Tuning an antibody against a DUF6455 protein

The target was a DUF6455 domain-containing protein from Rhodobacterales, possibly a single domain of a longer chain. Its site combined helical surface with neighbouring loops, and the binder was an antibody Fv, with VH and VL each numbered sequentially along the chain.

Target sequence: MTHMTLPRPGEACLMHGMAERIGADVERAALQGEISDGERADMVARCAQCTCHDACILWMLEHQGPQEAPPAYCLNTQELLYLRAVQRDLRAE

Starting design: VH: QVQLVQSGAEVKKPGASVKVSCKASGYISRRNFFHWVRQAPGQGLEWMGEIFSRPSFRNYNEKFNTRVTMTRDTSTSTVYMELSSLRSEDTAVYYCVLKGRWGMGDGLDYWGQGTTVTVSS VL: DIQLTQSPSFLSASVGDRVTITCSASTSNGLLEWYQQKPGKAPKLLIYTATNLQSGVPSRFSGSGSGTEFTLTISSLQPEDFATYYCHQIYGLDQTFGQGTKLEIK

In silico complex, binder last:
Amino acid sequence: MTHMTLPRPGEACLMHGMAERIGADVERAALQGEISDGERADMVARCAQCTCHDACILWMLEHQGPQEAPPAYCLNTQELLYLRAVQRDLRAE
Amino acid sequence: QVQLVQSGAEVKKPGASVKVSCKASGYISRRNFFHWVRQAPGQGLEWMGEIFSRPSFRNYNEKFNTRVTMTRDTSTSTVYMELSSLRSEDTAVYYCVLKGRWGMGDGLDYWGQGTTVTVSS
Amino acid sequence: DIQLTQSPSFLSASVGDRVTITCSASTSNGLLEWYQQKPGKAPKLLIYTATNLQSGVPSRFSGSGSGTEFTLTISSLQPEDFATYYCHQIYGLDQTFGQGTKLEIK
Repeated sequence: MTHMTLPRPGEACLMHGMAERIGADVERAALQGEISDGERADMVARCAQCTCHDACILWMLEHQGPQEAPPAYCLNTQELLYLRAVQRDLRAE
Repeated sequence: QVQLVQSGAEVKKPGASVKVSCKASGYISRRNFFHWVRQAPGQGLEWMGEIFSRPSFRNYNEKFNTRVTMTRDTSTSTVYMELSSLRSEDTAVYYCVLKGRWGMGDGLDYWGQGTTVTVSS
Repeated sequence: DIQLTQSPSFLSASVGDRVTITCSASTSNGLLEWYQQKPGKAPKLLIYTATNLQSGVPSRFSGSGSGTEFTLTISSLQPEDFATYYCHQIYGLDQTFGQGTKLEIK
């Protein structure tokens, strides 16, 4: 406990947190074949490239309920909105 | 191998509408994204919007949001861009673009041959 | 609004030269691409995600940079590289092209 090595926030954790706020279920999409394992890994890799982690974390703390869109800087915006649209279409059928 | 073939050149009067078609042939992933990009004579590229492979999501450049409609006919593998209330500054070549999935590891990028739209009195 | 500013707007160089084109973004954290457009032709993707070479693009092309500053480099200019080059940024739902850099071969 005296080490100052902080646990690195997992990029998957940031990605899933944003997905939850958007209403996109990435794990279900993968199970349903709407994204591949590689495409899911790409979404996590975009969070690794992102320079807005602090803003992202703060935004998620301030926005606990469903949101119409991610913050403008989110590199996964198009993927998340696509997956939500697919899942809403399947639910309406 | 994917190919995009666009409809032919159009000459329109101000105030009219134009509808450009883009037919895709060859293998197309279910998660492909079609874009429209235009280029006025002697000018740079201008992104107009995108339509996802599923019909429930469209994303338009705010500049065109009130005048553009993008649609897809999956039975014919054809996408459409309709621009209404045409003005002379809408004179341009209109490109249909199919990007594979959004970057990393996809590497696919296909452009149609372009459709010239001329708006003149 | 997102702005991408390319520098220079016009460049003249000789075959064999190392050429560098820069793209400055008004906002950080976007996905950046580079395109080549030859006269009378549709644009062609060269670089995606700032640094990745598109399949079939000669290895003399490379991309670098992050944040708001990005660079396209041609390590040894060839006669067929005469073209206009565009950077393109994806930022959330916004997509924007730079104004272009016209490269002429001496």

On the target, one helical stretch presented E39, D42, R46 and Q49, and another ran from T77 to D89, including L81 and Y82. Loops supplied E34, C50 to C52, A72, Y73 and L75. All structures and binding effects here were model predictions, and experiments might show something different.

The first variant was VL N29D, in CDR-L1. The asparagine had rested against target C50, C52 and L75 and hydrogen-bonded to the backbone of T51 and Y73. Predicted binding was reduced, and the complex could not be placed reliably. Aspartate has nearly the same shape but lacks the amide that can donate hydrogen bonds to backbone carbonyls, a likely reason for the loss.

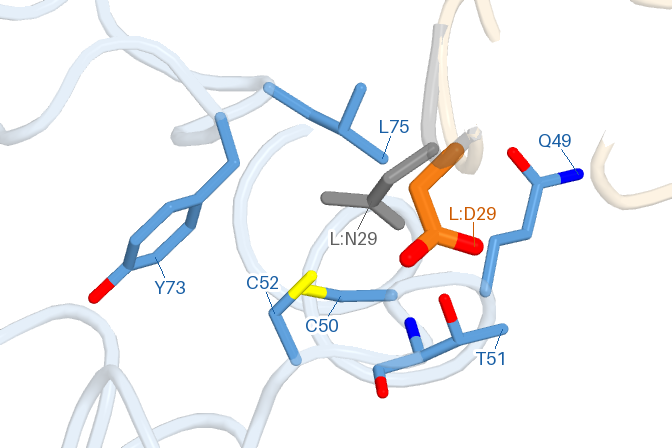
VL N29D laid onto the earlier pose near target C50, T51, C52 and Y73, with the old side chain gray, the new one orange and target residues blue. These views use one predicted model apiece and draw its polar contacts as dashes; only those that persist from model to model count as bonds in the text.

The next variant combined VH F52I, VH S53K and VL N29T. In CDR-H2, F52 had leaned on target Y82 and S53 had no lasting contact, while VL N29 held the target loops. This design was predicted to bind much more weakly, with no dependable pose. Losing an aromatic ring or the amide could each have hurt, but the effects could not be separated.

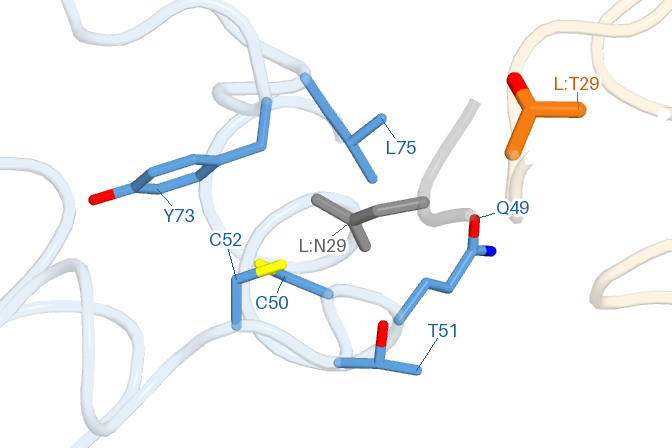
VL N29T with target C50, T51, C52 and Y73.

VH R54K was paired with VL L93W. The arginine had touched target V86, and the CDR-L3 leucine had lain against T77 and L81. Predicted binding fell sharply, and the docking became uncertain. Tryptophan may have been too bulky for the leucine's place, though neither mutation was tested alone.

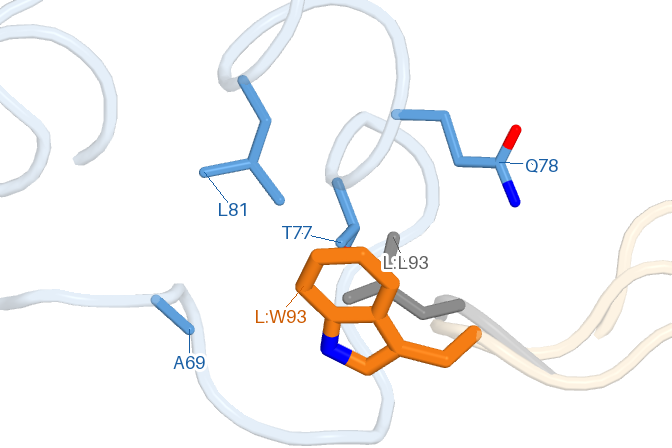
VL L93W with target T77, Q78 and L81.

VH R54Q and VL N29W then altered the residue beside target V86 and the one bonded to the backbone of T51 and Y73. The pair was predicted to bind far more weakly. No trustworthy pose emerged, and a large indole plausibly could not reproduce the small amide's fit.

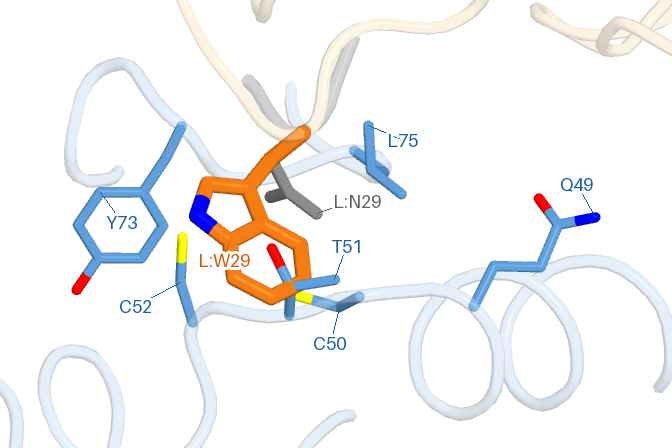
VL N29W laid onto the earlier pose near target C50, T51, C52 and Y73.

VL G92E replaced a CDR-L3 glycine whose backbone had hydrogen-bonded to that of target A72. Predicted binding was greatly reduced, and the arrangement of the complex was unresolved. Such a close approach of two main chains probably left little room for glutamate, or needed a conformation that glycine adopts more easily.

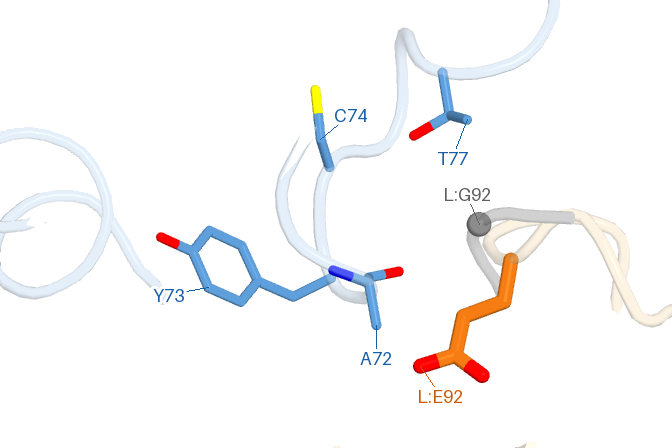
VL G92E laid onto the earlier pose near target A72, Y73 and T77.

Another variant brought together VH E50Y, VH R54W and VL I90H. VH E50 had hydrogen-bonded to target Q78, VL I90 had grazed the same residue, and VH R54 had met V86. The result was much weaker predicted binding, without a reliable pose. The new rings may have crowded the interface, but no single mutation could be blamed.

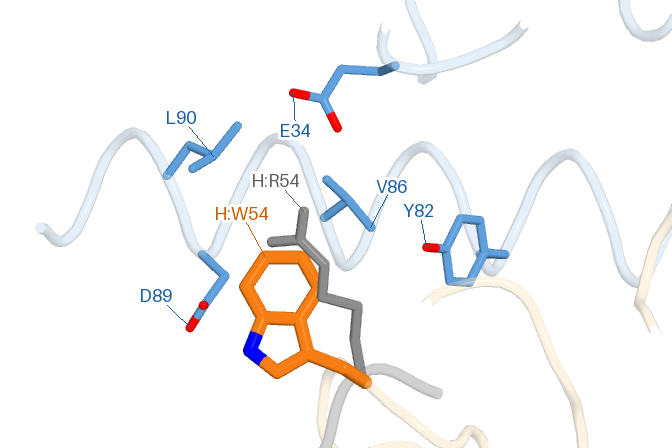
VH R54W with target E34, Y82, V86 and D89.

VH R54G removed the side chain that had touched target V86. Predicted binding was essentially unchanged, so the starting design remained the running best. Glycine made no lasting contact, but neighbouring VH P55 settled against target Y82, A85 and V86, perhaps compensating. The arginine thus looked dispensable, suggesting that its loss alone did not explain the earlier declines.

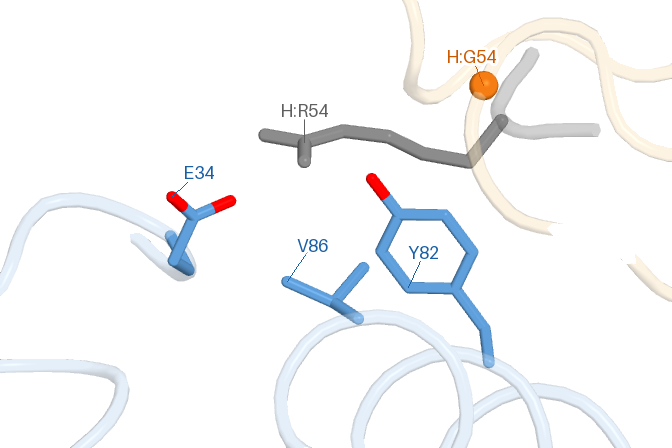
VH R54G with target E34, Y82 and V86.

VH W102P was combined with VL N29E. The CDR-H3 tryptophan had rested on target Q78 and hydrogen-bonded through its backbone to R46, while the asparagine gripped the loops around T51 and Y73. Predicted binding dropped steeply, leaving the pose in doubt. Proline removes the indole and constrains the backbone, and glutamate lacks the amide donor, so either could have been responsible.

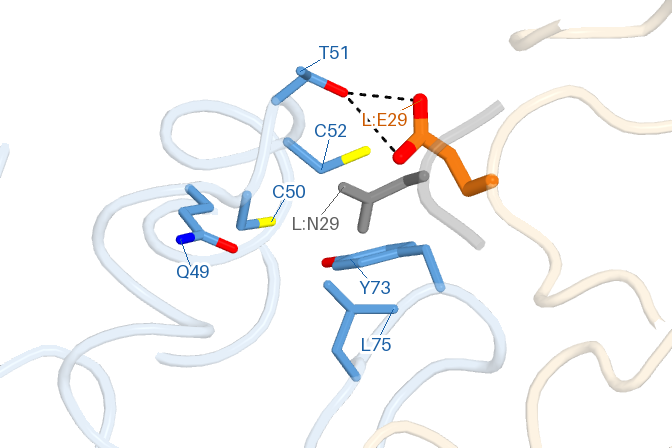
VL N29E with target C50, T51, C52 and Y73.

Next came VH R58T with VL L31F. The arginine had no regular partner on the target, and the CDR-L1 leucine had touched L75. This variant was predicted to bind more tightly and became the running best, carrying both mutations forward. VL F31 kept the L75 contact and also reached target R46, while VH T58 made no stable contact. A broad ring suits both a leucine and an arginine as neighbours, making it the likelier contributor, although it was not isolated.

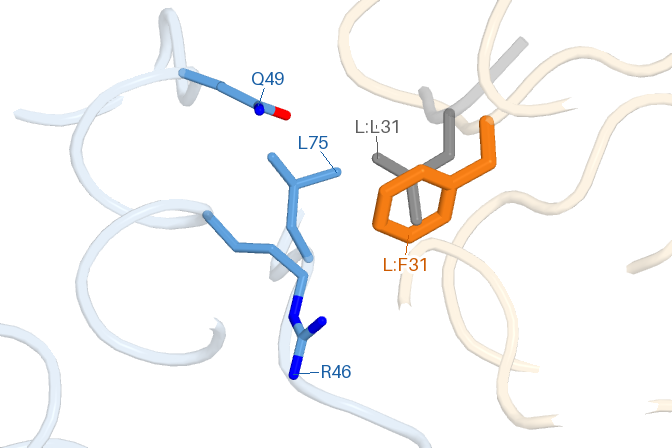
VL L31F with target R46, Q49 and L75.

On that background, VH received R30T, F57Y and R101F. In the running best, R30 had only brushed target G33, E34 and Y82, F57 had lain on L81, and R101 had formed a salt bridge with E79. Predicted binding improved, and all three mutations were kept. VH T30 skimmed Y82, Y57 stayed on L81, and F101 nestled against Q78, E79 and Y82. VH W102 regained its backbone bond to target R46, while VL L93 lost touch with L81. Aromatic packing may have been worth more than the salt bridge, but the credit belonged to the set.

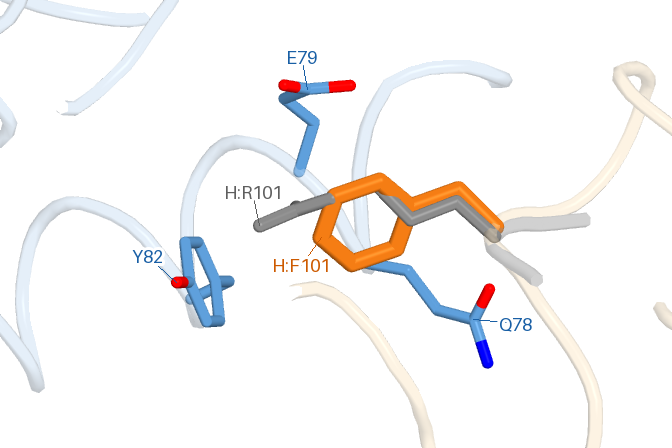
VH R101F with target Q78, E79 and Y82.

VL N29D was then tried in this design, where the asparagine had its original contacts plus a further hydrogen bond to target T51. The variant was predicted to bind more weakly and was set aside. Aspartate kept a bond to T51 but lost the packing and the bonds to the target backbone, supporting the idea that the amide donor mattered.

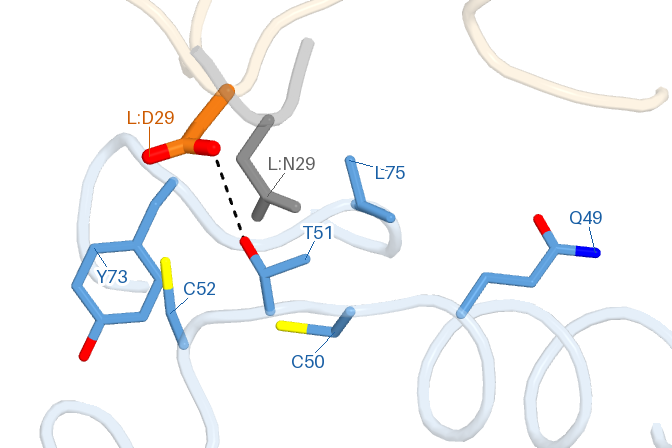
VL N29D with target C50, T51, C52, Y73 and L75.

VH G107L changed a CDR-H3 glycine that had no persistent target contact. Predicted binding improved, making this the new running best. The leucine had no persistent contact either, and VH F33 lost touch with target Q78, as did VL N29 with L75. The contacts did not explain the gain, though leucine may have steadied the CDR loop.

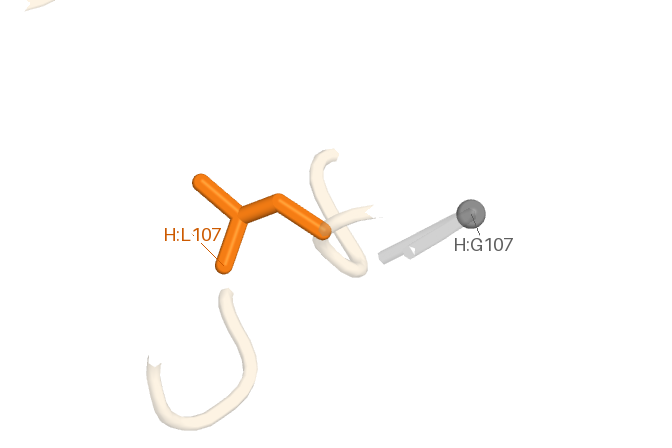
VH G107L with the old binder laid onto the new pose and no target residue close enough to draw.

With VH L107 in place, VL N29D again replaced the asparagine, which lay against target C50 and C52 and bonded to T51 and Y73. This time predicted binding was much reduced. Aspartate retained only a hydrogen bond to T51, and the return of VH F33 to target Q78 apparently could not offset the lost backbone bonds.

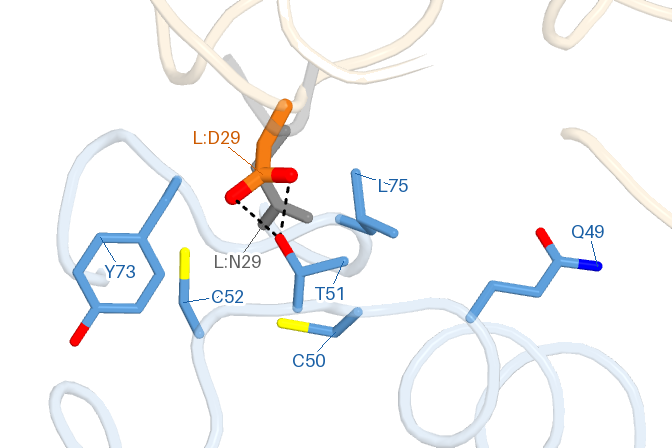
VL N29D with target C50, T51, C52 and Y73.

VH M104S was paired with VL N29D on the same running best. The CDR-H3 methionine had just reached target D42, and the asparagine had the same loop contacts. Predicted binding was reduced. VH S104 formed a backbone hydrogen bond to D42, while VL D29 merely rested on Y73. The drop was smaller than with N29D alone, so serine may have softened it, but M104S was never tested by itself.

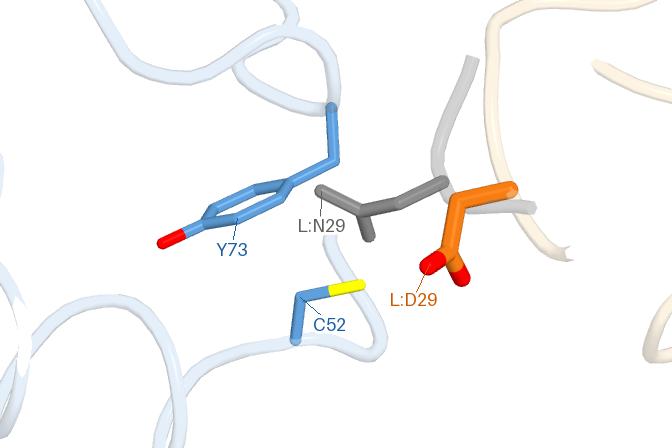
VL N29D near target C52 and Y73, with the old binder laid onto the new pose.

VH L108N altered a CDR-H3 leucine with no sustained target contact. It was predicted to bind more weakly. The asparagine also stayed off the target, yet VH R31 lost its packing on target E39 and VL N29 slipped from C50, while VH F33 regained Q78 and VL N29 regained L75. The leucine may have supported the loop from within the antibody.

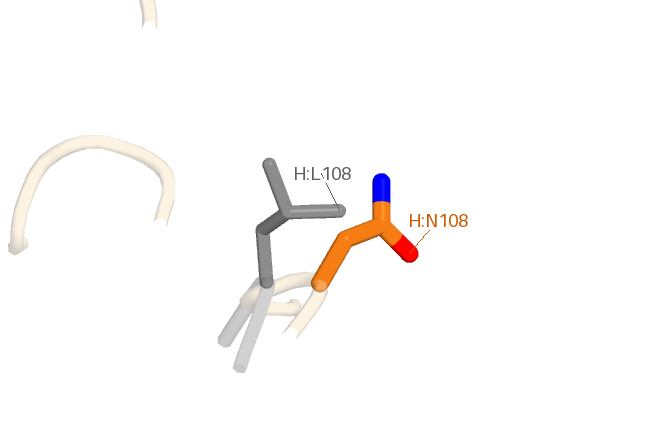
VH L108N, with no target residue close enough to draw.

The overall best design carried VH R30T, F57Y, R58T, R101F and G107L together with VL L31F. It was predicted to bind far more tightly than the start, with a confidently modelled interface.

Final design: VH: QVQLVQSGAEVKKPGASVKVSCKASGYISTRNFFHWVRQAPGQGLEWMGEIFSRPSYTNYNEKFNTRVTMTRDTSTSTVYMELSSLRSEDTAVYYCVLKGFWGMGDLLDYWGQGTTVTVSS VL: DIQLTQSPSFLSASVGDRVTITCSASTSNGFLEWYQQKPGKAPKLLIYTATNLQSGVPSRFSGSGSGTEFTLTISSLQPEDFATYYCHQIYGLDQTFGQGTKLEIK

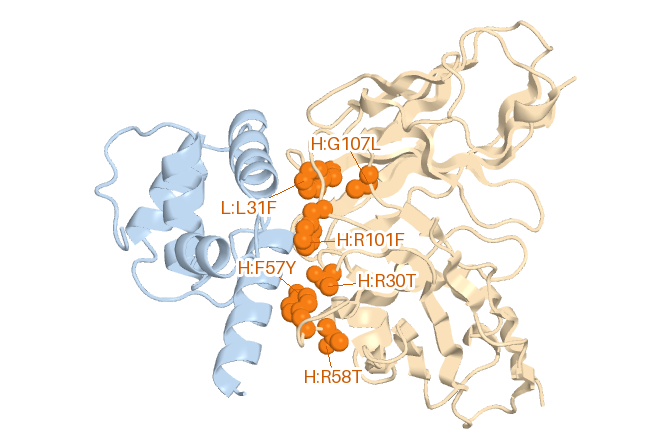
The final complex, with the target pale blue, the binder pale orange and side chains that differ from the start as orange spheres.

For this target, the predictions favored aromatic side chains along the helix bearing Q78, L81 and Y82, supplied by VH F52, Y57, F101 and W102, with VH P55 covering A85 and V86. VH R31 provided positive charge for target E39 and E79, whereas VH R54 seemed optional despite its final salt bridge to E34. On the light chain, they favored an amide at VL 29 for the backbone of target T51 and Y73, glycine at VL 92 beside A72, and rings at VL 31 for R46 and L75 and at VL 91 for A72 and Y73. Leucines at VH 107 and 108 were preferred even without steady target contact. The clearest things to avoid, by these predictions, were aspartate at VL 29, glutamate at VL 92 and asparagine at VH 108.